# Refining a nanobody against a bacterial DUF1353 protein

The target is a bacterial protein containing a DUF1353 domain, and the sequence used here may be a single domain of it. Its binding site is mostly helical, with a neighbouring strand and loop, and mixes aromatic side chains with charged ones. The binder is a 113-residue nanobody.

Target: MKYRELRSYKYCLVEDEQRHVEIFENAHNDYISLNHGSLIIKVGFAWDGSSVPLKRFVPQWVYDFDKYCKIASLVHDSLCQLIREELLSKSHKWYIDELYRDMCIEGGMSKRRADFRYRVLRLAPDAGISIRRYPRGKIMEV

Starting nanobody: DVQLVESGGGLVQPGGSLRLSCAASESDFGYYIFAWYRQGPGEQRELVAVISSEGGTKYADSVKGRFTISRDNAKNMVYLLMSNLRPEDTAVYYCNRRIRGPWGQGTQVTVSS

In silico complex, binder last:
């Protein structure tokens, strides 16, 4: 995955990403295409990765821990954006949250740490998909 | 390597029922999402049903109300109960975990009068 750090722990894709997800519904916007379980996220898409305070003062290898979360968060944020834009049913949110945990584990995160992140997501199951909470759900200028 | 072994397929008449089984060798079975897929002759593999680690389920529209996915975490098993089978359900059925590992051999289901 190729990306650029913007600010405040935000990242932007510098090439397209493709992942498979077990979602029956098709949906798309200008940056995200979900078609028969094929999720394509286009260059220029911006998302929140794992938070690291004061990133300017943290060595690059600390960010390498986050690469297992960065892909999982990319997929999670992209699917949540489709829900915020009312292009994908919010009934998929439970799967999207579990997919995040699954992708973190597959990427090498410990099961306990991944499960903790999942439980945090489930405490506020509508977080990240409420239109009122995220009125701009669009890709940020670079 | 994670291995998933499908079984329980066979030849049935329209309206019949079958239960497919998927045995997993993985000790952390309870953390994972599992899915059933199927591939008909000359067709692409398609998603049929999904089950979450906590038992939530989703189905393709073509099988809703007829198929039931379930799991037994104590036995490391995933099941697909197929009822009211139709000729268009004829396919090789595969169990898969989204992450890593090849597809198994699958199990053939044939619905024919």

Residues are numbered sequentially along each chain, without an antibody numbering scheme. All structures and binding changes are computed, and none is measured in the laboratory.

At the start, the binder's CDR1 loop lies against the target's Y95, E98, K111 and D115. CDR2 covers the target's F24, W94 and E98, CDR3 reaches its L99, D102 and E106, and framework residues meet its H20, E22 and F24. Each candidate is built from, and compared with, the best design so far.

## K58->M

Following K58->M, the binder is predicted to bind more strongly. The CDR2 lysine rests against the target's F24 and W94 and hydrogen-bonds to its S91. Methionine gives up that bond, keeps both aromatic contacts and adds the target's Y95. A flexible, uncharged side chain probably suits this cluster of rings better than a charged one. The swap is carried forward.

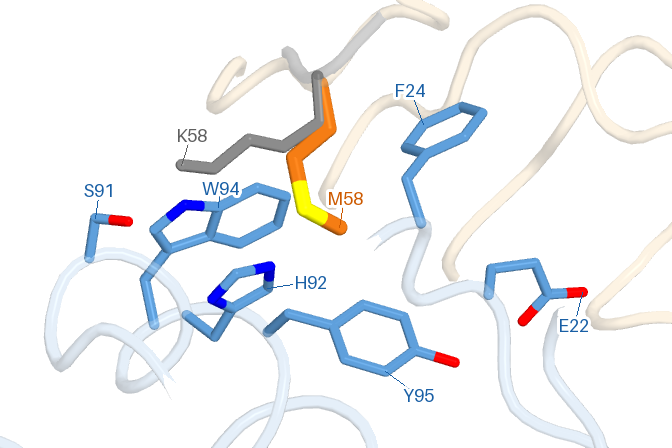
K58->M near the target's F24, S91, W94 and Y95, with the old side chain gray, the new one orange and target residues blue. Here and below, any dashes link polar atoms that lie close in one sampled model; some don't hold up in repeat predictions, and the text doesn't count them.

## Y32->F

The prediction is that Y32->F leaves binding about unchanged. In CDR1, tyrosine lies against the target's D102 and I105, whereas phenylalanine only grazes its D102 and K111. CDR3 also rearranges, losing two salt bridges but gaining a hydrogen bond and some packing, so the changes may offset one another. Tyrosine stays.

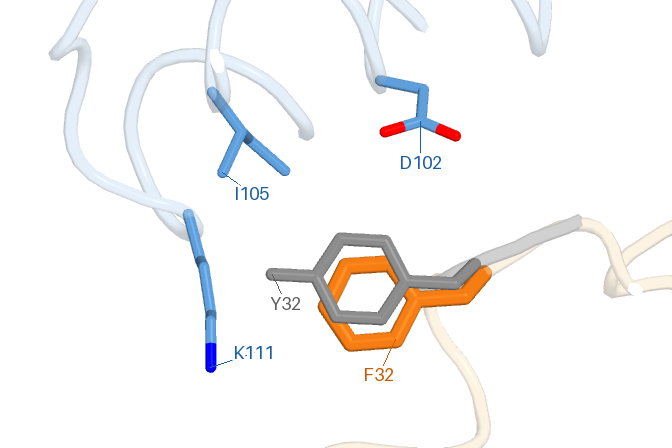
Y32->F beside the target's D102, I105 and K111.

## Y31->L

For Y31->L, the binding outlook is likely neutral. Leucine preserves this CDR1 residue's backbone hydrogen bond to the target's R101 and its packing against K111 and D115, and also leans on R101. The aromatic ring seems dispensable here, but the swap offers no advantage and is set aside.

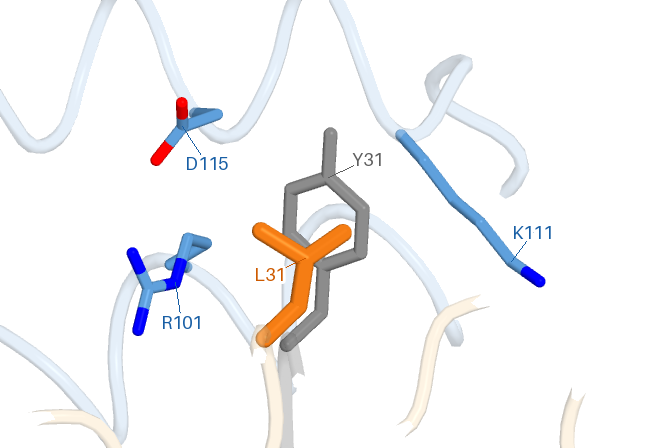
Y31->L among the target's R101, K111 and D115.

## G56->S and Y59->F

With G56->S and Y59->F, the modelled grip is about as tight as before. Both swaps lie in CDR2. Serine settles against the target's W94, which glycine hardly reaches, while either ring at binder position 59 only brushes the target's F24. The binder's V50 and R98 lose their packing on the target's E22, perhaps cancelling any gain. Neither swap is kept.

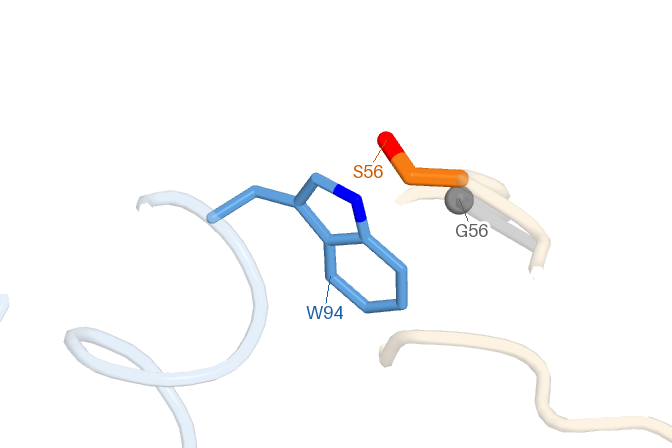
G56->S next to the target's W94.

## D28->N and R98->K

Following D28->N and R98->K, the binder is predicted to bind far more weakly. Asparagine in CDR1 still touches the target's K111 but cannot form aspartate's salt bridge. In CDR3, arginine packs against the target's E22, L99 and D102 and forms salt bridges with D102 and E106, whereas lysine makes only glancing contacts. Positive charge alone may be no substitute for arginine's reach and broad tip, although this pair cannot separate the two swaps. Both are dropped.

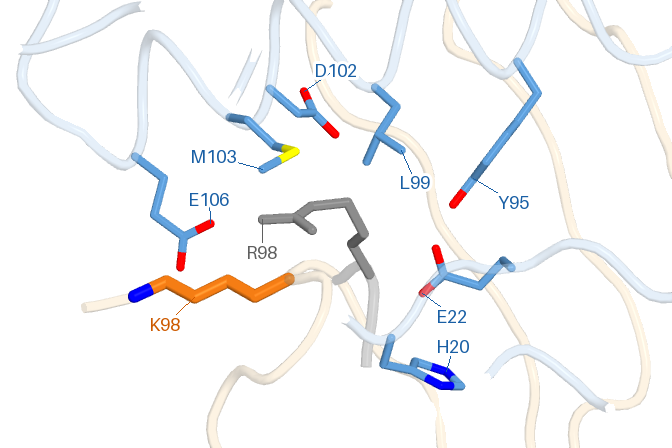
R98->K with the target's E22, L99, D102 and E106.

## I99->G

The calculation suggests that I99->G strengthens binding. In the best design so far, this CDR3 isoleucine rests on the target's H20, and its backbone hydrogen-bonds to the target's E22. Glycine scarcely meets either in this model, so the contacts do not explain the gain. Removing bulk may let the loop settle more comfortably. The swap joins M58 in the best design so far.

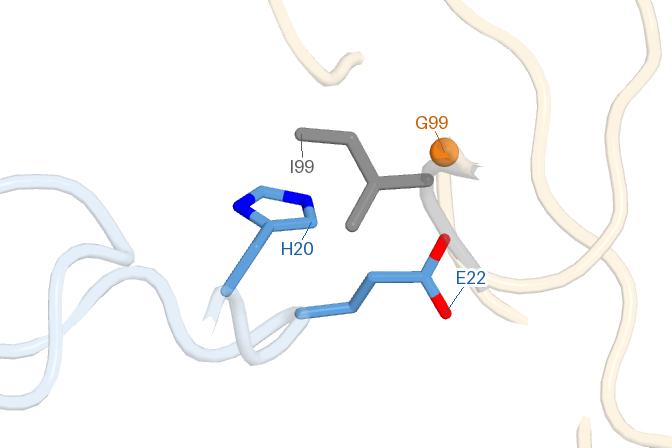
I99->G near the target's H20 and E22.

## D28->T and G99->L

For D28->T with G99->L, the binding outlook is likely negative. Threonine loses the salt bridge to the target's K111. Leucine restores packing on the target's H20, but the binder's framework Y37 loses its hydrogen bond to that histidine. Bulk at binder position 99 may disturb its neighbours, though either swap could contribute. The candidate is discarded.

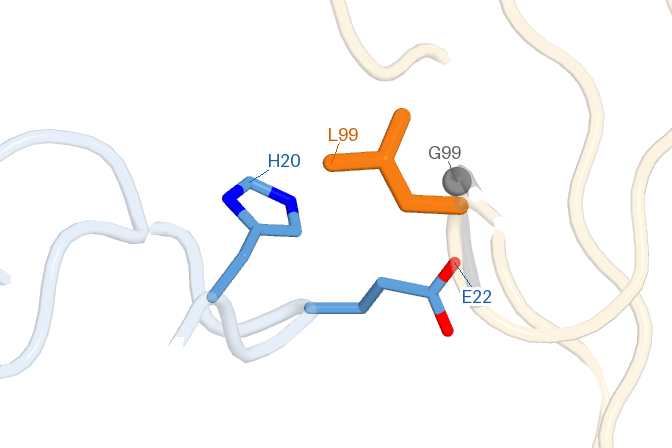
G99->L near the target's H20 and E22.

## Y31->R and S53->D

With Y31->R and S53->D, the predicted grip is far looser than before. The candidate has no reliable modelled placement, so its new contacts are unknown. The original CDR2 serine hydrogen-bonds to the target's E98 and R101. Aspartate would bring negative charge close to that glutamate, and arginine would bring positive charge near the target's R101 and K111. Either could be unfavourable, and neither is kept.

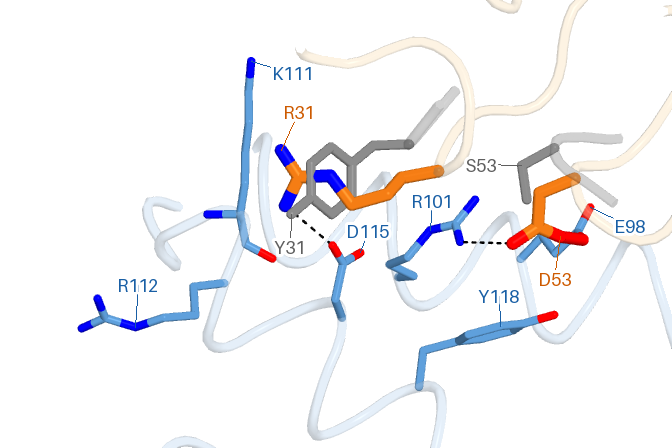
Y31->R and S53->D with the target's E98, R101, K111 and D115.

## R98->M

Following R98->M, the binder is expected to bind far more weakly. Methionine retains the backbone hydrogen bond to the target's E22 and the packing on its L99 and D102, but loses the salt bridges to D102 and E106. This single swap suggests that filling the space is not enough, and that the charge pairing matters. Arginine stays.

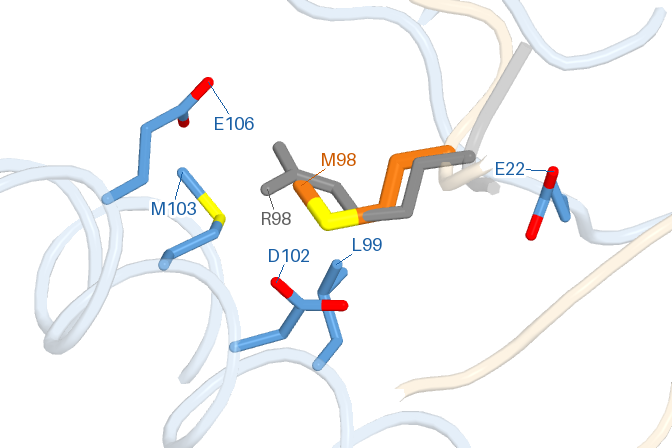
R98->M beside the target's E22, L99, D102 and E106.

## D28->L and G56->H

The prediction is that D28->L with G56->H leaves binding much the same. Leucine touches the target's K111 without a salt bridge, while histidine adds packing on the target's W94. Either the changes balance or neither matters much. The pair is not adopted.

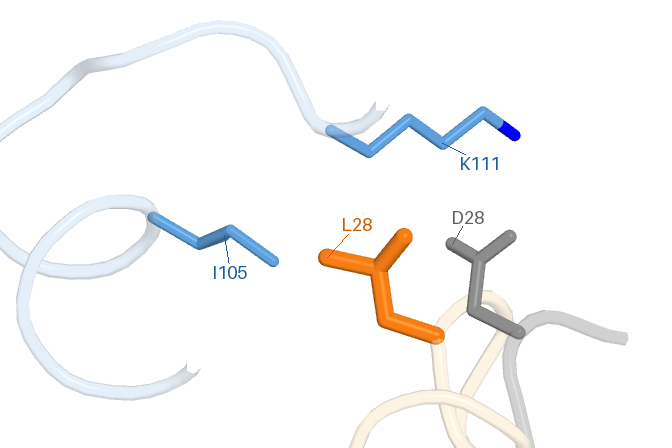
D28->L beside the target's I105 and K111.

## G56->R

For G56->R, the binding outlook is likely neutral. Arginine lies against the target's W94 but also approaches its positively charged R122. Repulsion may offset the added contact, or contact here may simply count for little. The swap is set aside.

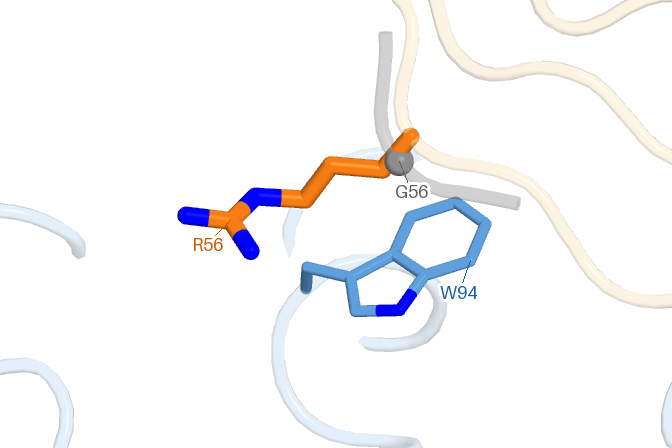
G56->R next to the target's W94.

## S52->G and G56->S

With S52->G and G56->S, the modelled grip is tighter than before. Glycine at CDR2 position 52 gives up serine's packing on the target's W94 and its hydrogen bond to E98, while the new S56 takes up contact with W94. The binder's Y32 and I33 gain packing on the target's D102 and L99, respectively, and the binder's E54 no longer sits near the like-charged target E98. The pair may let the loops seat better. Both swaps are carried forward.

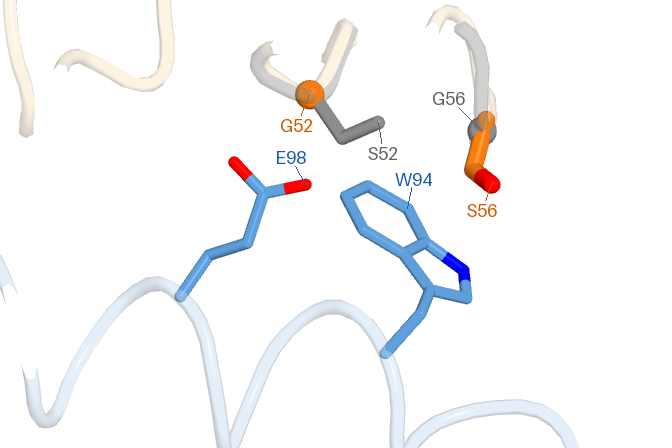
S52->G and G56->S beside the target's W94 and E98.

## G99->S

Following G99->S, the binder is predicted to bind about as strongly as before. In the best design so far, glycine makes a backbone hydrogen bond to the target's E22, while serine instead touches its H20. The binder's R100 switches its salt bridge from the target's E106 to D102. A small side chain appears tolerable, but glycine stays.

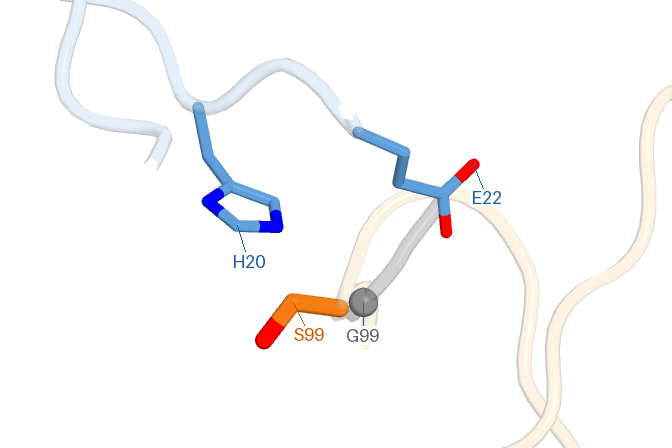
G99->S near the target's H20 and E22.

## S53->E

The calculation suggests that S53->E greatly weakens binding. No dependable pose emerges to replace the one in which serine hydrogen-bonds to the target's E98 and R101. Both candidates with an acid here fare badly, and this one isolates the position. Repulsion from the target's E98, crowding and lost hydrogen bonds are all plausible causes. Serine stays.

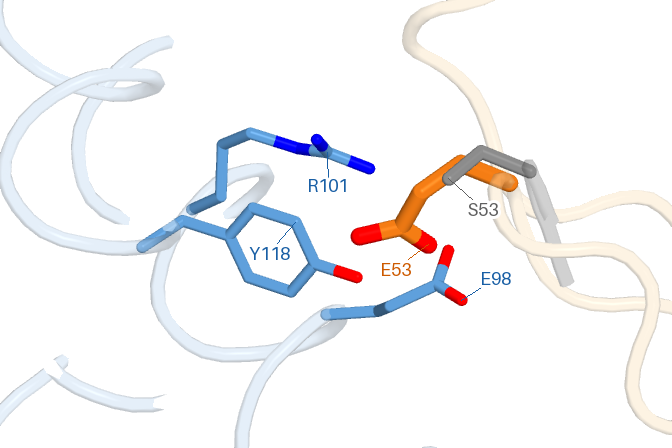
S53->E laid onto the earlier design's pose, with the target's E98, R101 and Y118.

## Y31->L and G52->S

For Y31->L with G52->S, the binding outlook is likely strongly negative. Leucine again keeps tyrosine's contacts. The restored serine touches the target's W94 without regaining its bond to E98, and the binder's I33 loses contact with the target's L99. Because Y31->L is neutral in an earlier design, suspicion falls on position 52, although the swaps may interact. Both are dropped.

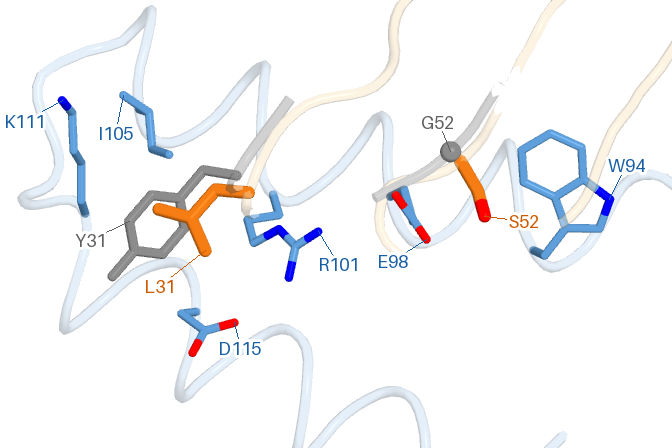
Y31->L and G52->S with the target's W94, E98, R101, K111 and D115.

## Y31->R and R97->G

With Y31->R and R97->G, the predicted grip is much looser than before. The new R31 gains a salt bridge to the target's D115, but sits against its positive R101 and K111. Glycine in CDR3 loses R97's salt bridge to the target's D102 and may make the loop floppier. Neither swap is tested alone, so the cause remains uncertain. The candidate is discarded.

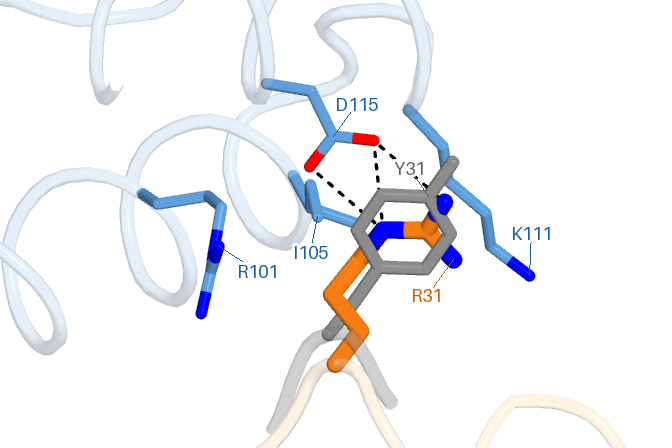
Y31->R among the target's R101, I105, K111 and D115.

## D28->S and I33->V

Following D28->S and I33->V, the binder is expected to bind about as strongly as before. Serine replaces the salt bridge to the target's K111 with a hydrogen bond. The shorter valine in CDR1 keeps contact with the target's Y95 and E98 but falls short of L99. These modest losses seem tolerable, but the pair is not kept.

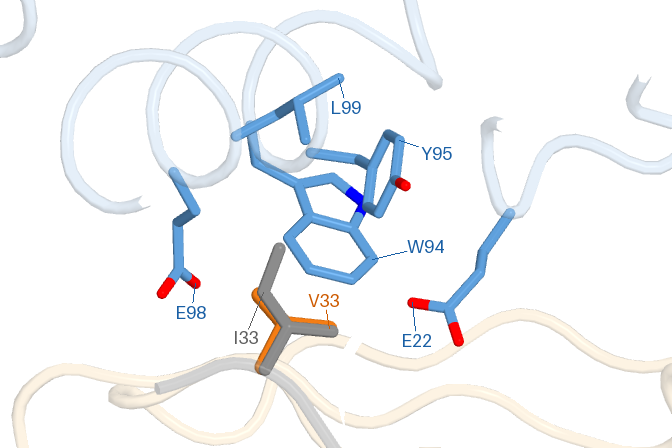
I33->V near the target's Y95, E98 and L99.

## D28->L

The prediction is that D28->L alone leaves binding about unchanged. Leucine keeps the packing on the target's K111 and loses the salt bridge, which therefore seems to contribute little. This points toward the partner swaps as the likelier causes of the declines seen with D28->N and D28->T. Aspartate stays.

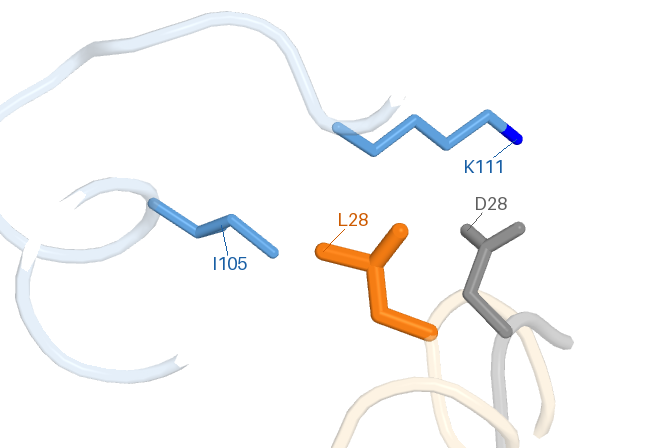
D28->L beside the target's I105 and K111.

## The resulting design

The best design overall carries S52->G, G56->S, K58->M and I99->G. It is predicted to bind far more strongly than the starting nanobody, and its interface is modelled with confidence.

Final nanobody: DVQLVESGGGLVQPGGSLRLSCAASESDFGYYIFAWYRQGPGEQRELVAVIGSEGSTMYADSVKGRFTISRDNAKNMVYLLMSNLRPEDTAVYYCNRRGRGPWGQGTQVTVSS

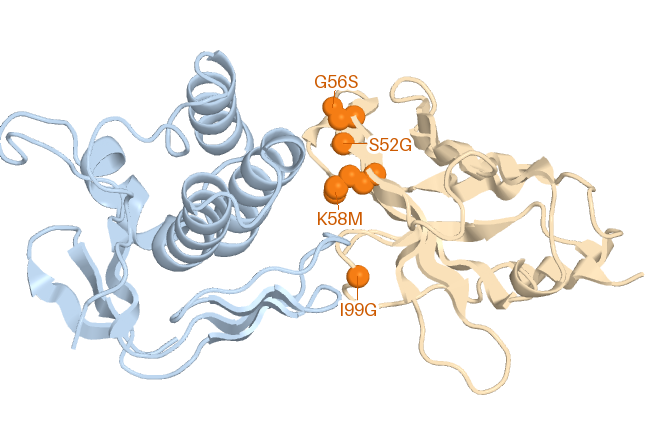
The whole final complex, with the target pale blue, the binder pale orange and side chains that differ from the start shown as orange spheres.

## What the target wants from a binder

The predictions favor two polar anchors on the binder. Arginine at 98 pairs with the target's acidic D102 and E106, flanked by the binder's R97 and R100. A small, neutral serine at 53 hydrogen-bonds to the target's E98 and R101. The target's aromatic F24, W94 and Y95 favor a hydrophobic methionine at binder position 58.

Elsewhere on the binder, the predictions favor little bulk: glycine or serine at 99, and glycine at 52 together with serine at 56. Positions 28 and 32 tolerate some substitution, and position 56 accepts several side chains. The clearest things to avoid are losing the arginine at 98 and placing an acid at 53. Arginine at 31, removal of R97 and a return to serine at 52 also call for caution, though the evidence against them comes only from paired swaps.